# Side-chain substitutions in a minibinder against an Apteryx sorting nexin/Vps5-like protein

The target was the sorting nexin/Vps5-like C-terminal domain-containing protein from Apteryx.

Target sequence: MFPSCRFFLKVSELFDKTRKIEARVSADEDLKLSDLLKYYLRESQAAKDLLYRRSRSLVDYENANKALDKARAKNKDVLQAETTQQICCQKFEKISESAKQELIDFKTRRVAAFRKNLVELAELELKHAKVIVILFGL

Starting minibinder sequence: GIKREVEELFRQVQSKADELESRGQSDEAEVFIELKQKLTRTADENRDNPVILQAVKRILTLALKQQELLSQLN

All structures and binding outcomes described here were predicted by computation, and none was measured.

## The end of helix 3 and the charged contacts

The first variant carried Leu70Ile, near the end of binder helix 3, where leucine lay against target Leu36, Leu37, Tyr40 and Phe114. It outperformed the starting design in silico and became the reference, the best design so far and the basis for subsequent variants. Ile70 retained only the aromatic partners, Tyr40 and Phe114, so the gain may reflect a better fit of the branched side chain against these rings.

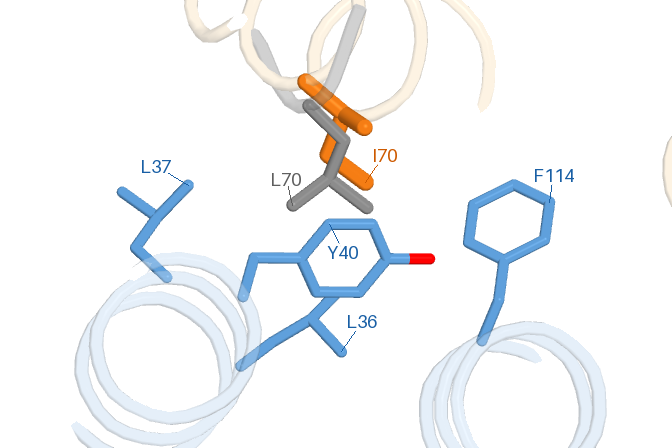
Leu70Ile beside target Leu36, Leu37, Tyr40 and Phe114, with the old side chain gray, the new one orange and target residues blue. Throughout, dashed lines are the polar contacts of just the one model drawn; the description keeps to bonds found in a majority of the models.

The next variant combined Glu34Trp in helix 2 with Arg58Pro in helix 3. Glu34 had formed a salt bridge with target Arg115, and Arg58 had paired with target Glu29 and Glu125. The combination was computed to be strongly unfavorable. Trp34 touched target Val119, Pro58 merely rested against Glu125, and binder Ile59 lost target Leu126. Both the missing salt bridges and the strain of a proline within a helix could have contributed.

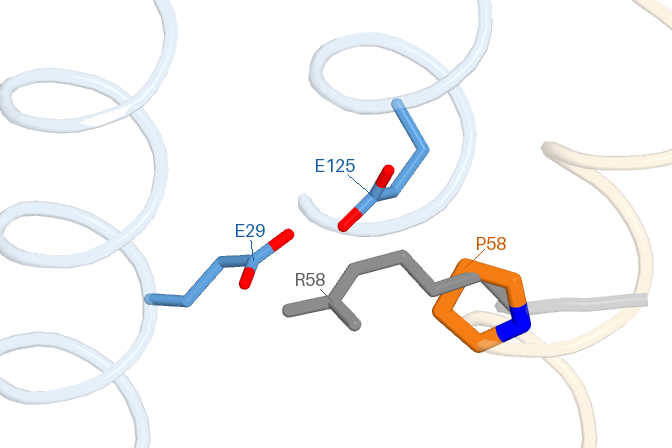
Arg58Pro with target Glu29 and Glu125.

Arg58His altered the same partner of target Glu29 and Glu125 on its own, and it underperformed in silico. His58 hydrogen-bonded to Glu125 but formed no salt bridge, and a new one between binder Asp27 and target Lys107 did not make up the difference. Shorter and mostly uncharged, histidine probably complemented this acidic patch less well than arginine.

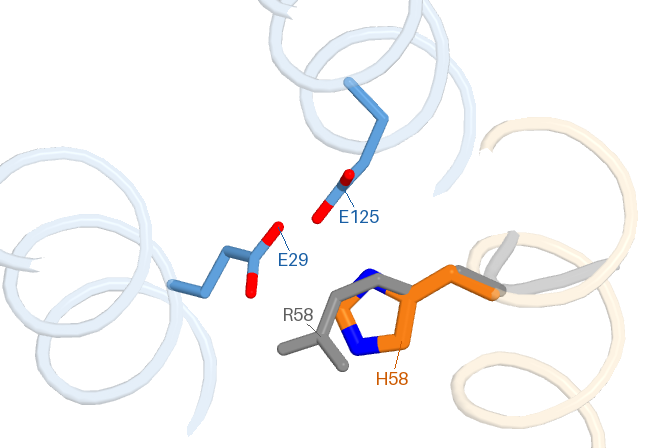
Arg58His with target Glu29 and Glu125.

Leu69Phe enlarged a helix 3 residue that only grazed target Leu33. The substitution was expected to hurt binding. Phe69 did settle against target Leu37, so the contacts offered no clear explanation for the decline.

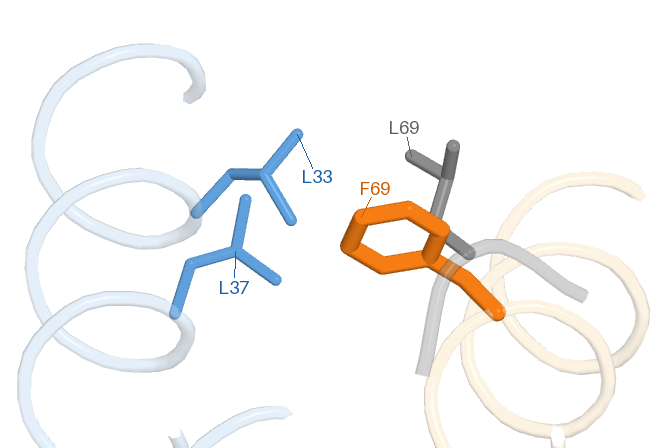
Leu69Phe near target Leu33 and Leu37.

Ile70Ala shortened the side chain that met target Tyr40 and Phe114. This change was computed to be unfavorable. Ala70 still touched Tyr40 but no longer reached Phe114, suggesting that a methyl group left the hydrophobic site underfilled.

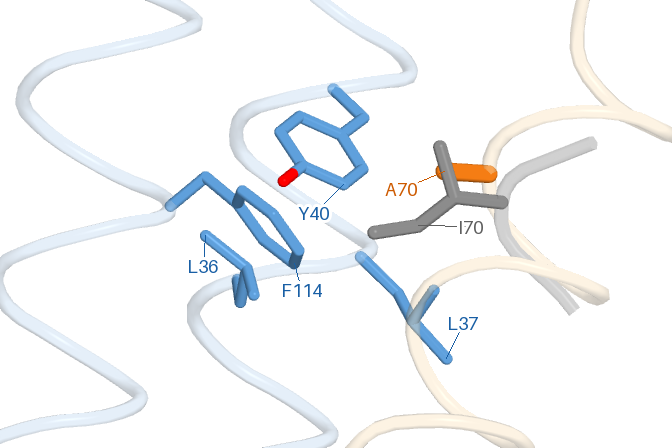
Ile70Ala with target Leu36, Leu37, Tyr40 and Phe114.

Glu34Arg reversed the charge of the binder residue paired with target Arg115. The variant fell behind the reference in silico. Arg34 found no lasting partner on the target, and the likely cost was the exchange of an attractive charge pair for neighboring positive charges.

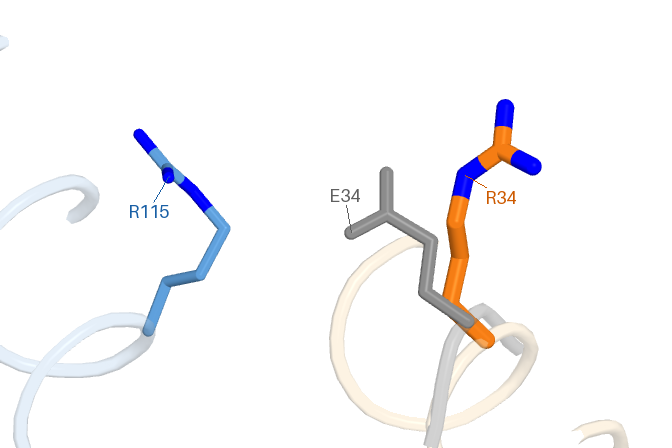
Glu34Arg near target Arg115.

## The surface around target Phe114 and Leu118

Val31Lys replaced a helix 2 residue that sat against target Phe114 and Arg115. It was expected to hurt binding severely. The binder could no longer be placed on the target with confidence, so no new contacts could be assigned. A long, positively charged side chain was presumably ill suited to a nonpolar site bordered by an arginine.

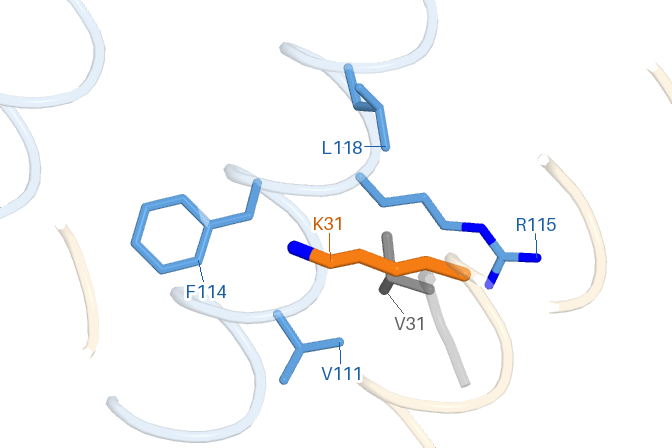
Val31Lys with target Val111, Phe114, Arg115 and Leu118.

Ile70Asp introduced an acid where isoleucine contacted target Tyr40 and Phe114. The variant underperformed by a wide margin in silico, and its modelled binding position was unreliable. Burying a carboxylate among aromatic and aliphatic groups is costly, which could explain why aspartate fared worse than alanine.

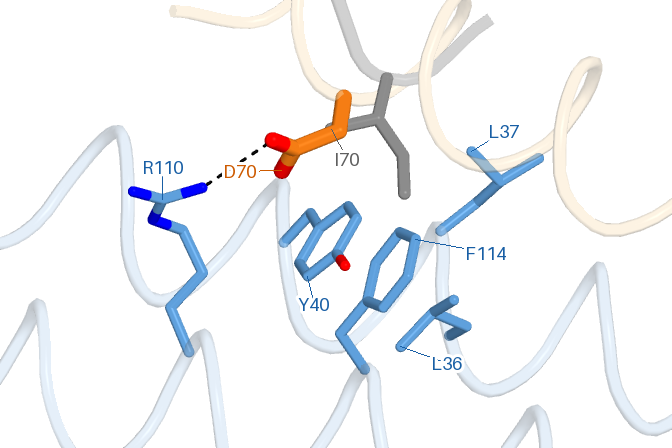
Ile70Asp with target Leu36, Leu37, Tyr40, Arg110 and Phe114.

Gln66Ala and Ile70Leu were made together in helix 3. Gln66 had leaned on target Leu33 and hydrogen-bonded to target Asn117, while Ile70 had met target Tyr40 and Phe114. The pair was computed to be highly unfavorable, and no dependable arrangement of the complex emerged. Because Leu70 restored the original residue, this variant differed from the starting design only by Gln66Ala. That comparison pointed to the glutamine, whose combined packing and hydrogen bonding may have helped hold the helix in place.

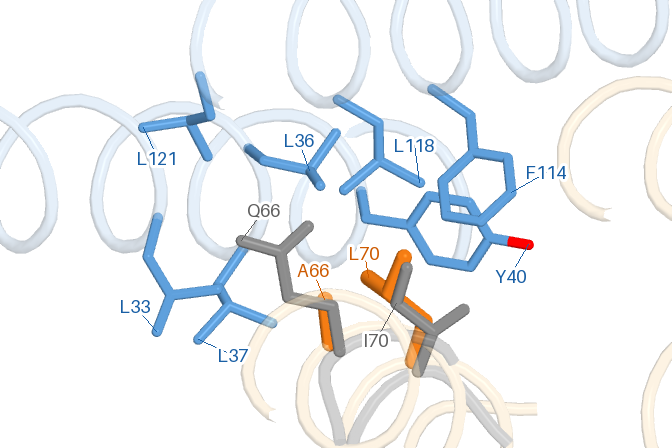
Gln66Ala and Ile70Leu with target Leu33, Leu36, Leu37, Tyr40, Phe114, Leu118 and Leu121.

Another variant paired Glu28Leu with Phe32Tyr in helix 2. Glu28 had formed a salt bridge with target Arg110 and touched target Val111, and Phe32 had rested on target Phe114. Predicted binding was essentially unchanged, and neither substitution was kept. Both new side chains contacted Phe114. Added nonpolar contact may have offset the lost salt bridge, although the separate effects were not resolved.

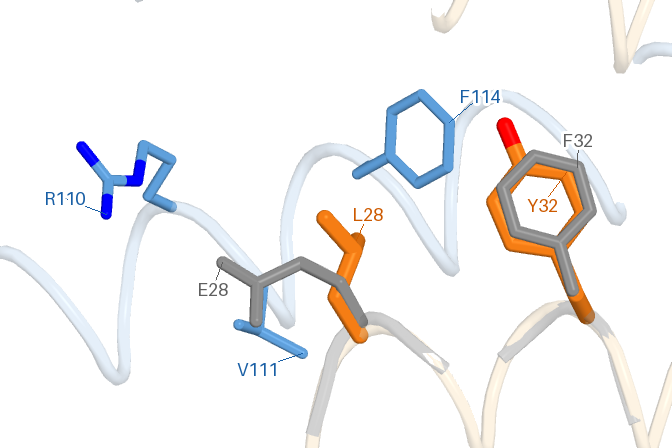
Glu28Leu and Phe32Tyr with target Arg110, Val111 and Phe114.

Leu35Phe enlarged a helix 2 residue that made only marginal contact with target Leu118. It was expected to help binding, and the variant became the reference. Phe35 lay against target Leu118 and Ala122. Binder Phe32, Thr42 and Leu73 gained contact with target Leu118, Leu126 and Leu37, respectively, while binder Ala63 lost Leu118. The ring probably filled space that leucine had left open.

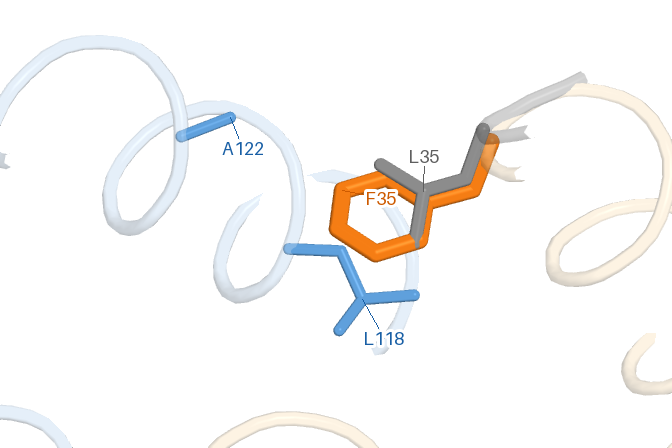
Leu35Phe with target Leu118 and Ala122.

## Helix 1 and the target-facing sides of helices 2 and 3

Phe10Ile changed a helix 1 residue that had no consistent contact with the target. The substitution was neutral in silico and was not retained. Ile10 also stayed clear of the target. Binder Phe35 lost its contact with target Ala122 at no evident cost, suggesting that this contact mattered little.

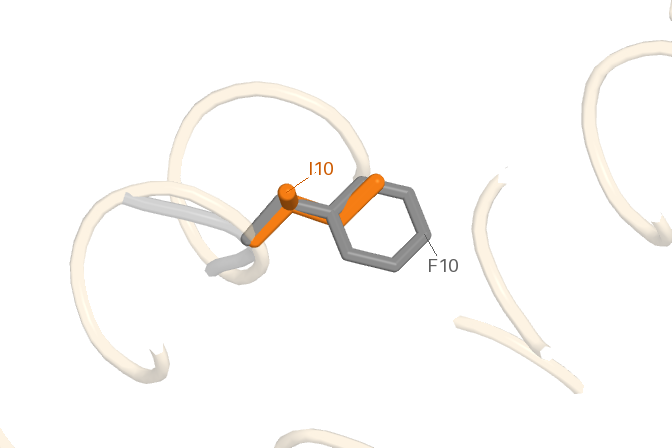
Phe10Ile, with no target residue close enough to be drawn.

Ile59Arg replaced a helix 3 residue nestled against target Ala122, Glu125 and Leu126. Its computed effect was strongly unfavorable. Arg59 kept only Ala122 and formed no salt bridge with Glu125. Elsewhere, binder Leu62 lost target Leu121, binder Ile52 shifted from target Ala129 to Val133, and binder Lys38 paired with target Glu123. Despite the nearby acid, the site appeared to need compact nonpolar packing that arginine could not supply.

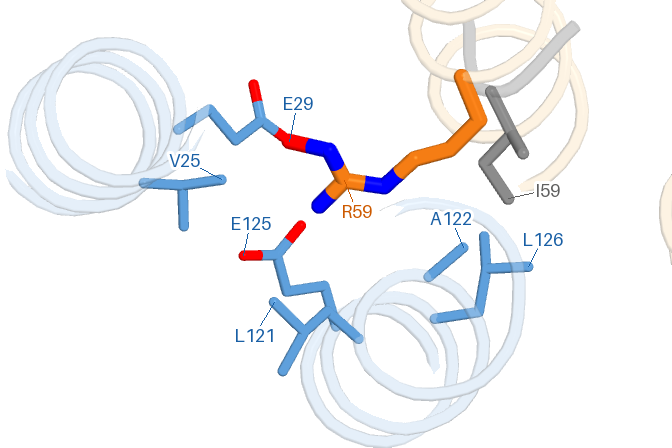
Ile59Arg with target Val25, Glu29, Leu121, Ala122, Glu125 and Leu126.

Glu34Asp shortened the binder's acidic partner for target Arg115. In silico it performed about as well as the reference, which was left unchanged. Asp34 preserved the salt bridge. Taken with the arginine result, this suggested that charge mattered more than length at this position.

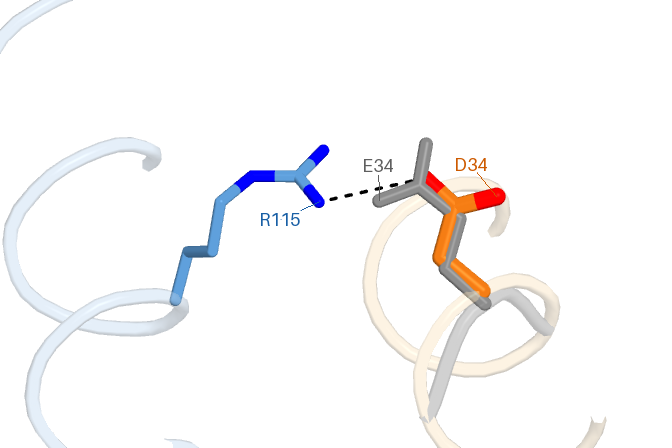
Glu34Asp with target Arg115.

Val31Ile and Phe35His were introduced together in helix 2, where Val31 had touched target Phe114 and Arg115 and Phe35 had covered target Leu118 and Ala122. The variant outperformed the reference in silico and replaced it. Ile31 kept the partners of valine, while His35 retained only Leu118. Binder Leu62, Lys65 and Gln66 gained contact with target Glu29, Leu33 and Leu36, respectively, whereas binder Glu28 lost target Val111 and binder Thr42 lost target Leu126. A slightly bulkier residue at 31 and a smaller ring at 35 may have let the helices seat better, but neither substitution could be credited alone.

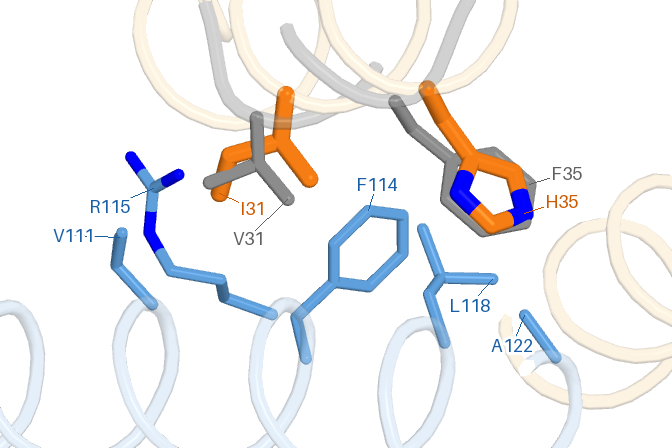
Val31Ile and Phe35His with target Val111, Phe114, Arg115, Leu118 and Ala122.

Lys3Glu reversed a charge near the start of helix 1, where lysine made no persistent target contact. It made no appreciable difference to predicted binding and was not adopted. Glu3 likewise lacked a target partner, as expected for a position outside the interface.

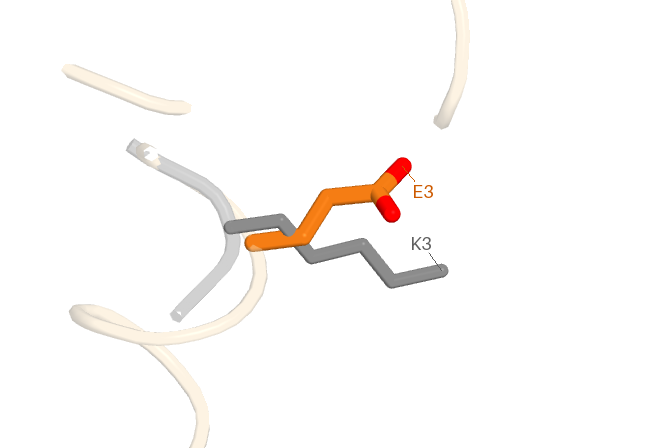
Lys3Glu, with no target residue near enough to be shown.

Leu69Phe was tested again in the current reference, in which Leu69 lay against target Leu37. Once more it was computed to be unfavorable. Phe69 reached both target Leu33 and Leu37, but binder Lys65 lost Leu33, and binder Gln66 lost its contact with target Leu118 and its hydrogen bond to the backbone of target Phe114. The ring may have disturbed its neighbors, although no such losses were seen in the earlier test.

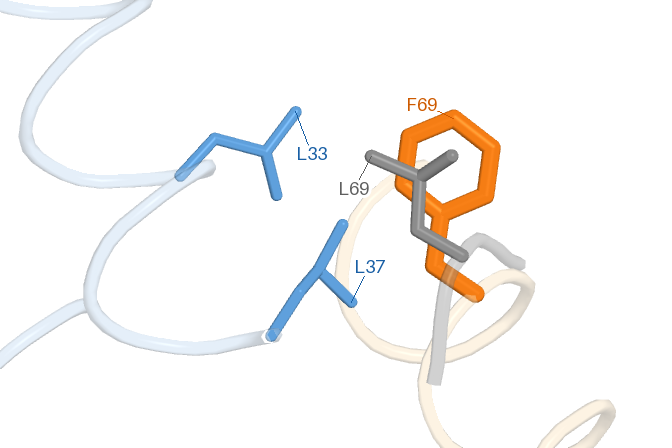
Leu69Phe in the later reference, with target Leu33 and Leu37.

## The resulting interface

The best design overall was the reference obtained with Val31Ile and Phe35His. Relative to the starting sequence it carried Val31Ile, Leu35His and Leu70Ile. It far outperformed the starting design in silico, and its interface was predicted with confidence.

Final minibinder sequence: GIKREVEELFRQVQSKADELESRGQSDEAEIFIEHKQKLTRTADENRDNPVILQAVKRILTLALKQQELISQLN

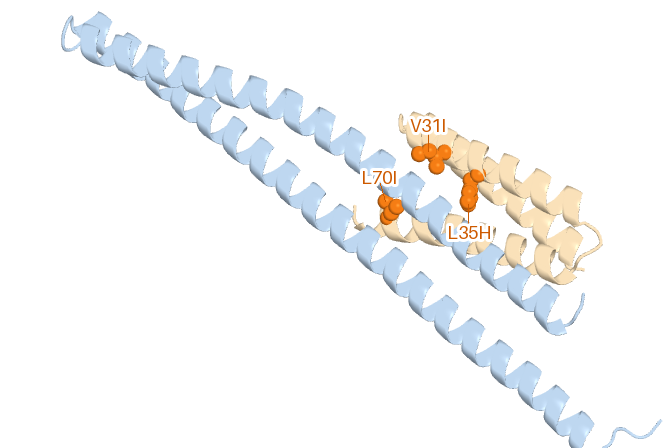
The whole final complex, with the target pale blue, the binder pale orange and the side chains that differ from the start shown as orange spheres.

The predictions favored a largely nonpolar interface built from binder helices 2 and 3, centered on target Phe114 and Leu118. Medium-sized, branched hydrophobic residues suited binder position 31 against target Phe114 and Arg115, position 59 against Ala122, Glu125 and Leu126, and position 70 against Tyr40 and Phe114. The best design had isoleucine at each. A ring at binder position 35 suited target Leu118, either phenylalanine or, alongside Ile31, histidine. Binder Phe32, Val51, Leu62 and Leu73 extended the modelled packing, but none was varied alone.

Among the polar positions, the predictions favored glutamine at binder position 66, hydrogen-bonded to target Asn117 and the Phe114 backbone. They also favored arginine at 58 facing target Glu125 and either acid at 34 facing target Arg115. The salt bridge from binder Glu28 to target Arg110 appeared replaceable in the one paired variant tested, and the substitutions at helix 1 positions 3 and 10 had little effect.

The changes to avoid, according to these predictions, were lysine at binder position 31, arginine at 59 and aspartate at 70, all of which put charge into nonpolar sites. Alanine at 66 or 70, arginine at 34, histidine at 58 and phenylalanine at 69 were also disfavored, as was Trp34 combined with Pro58.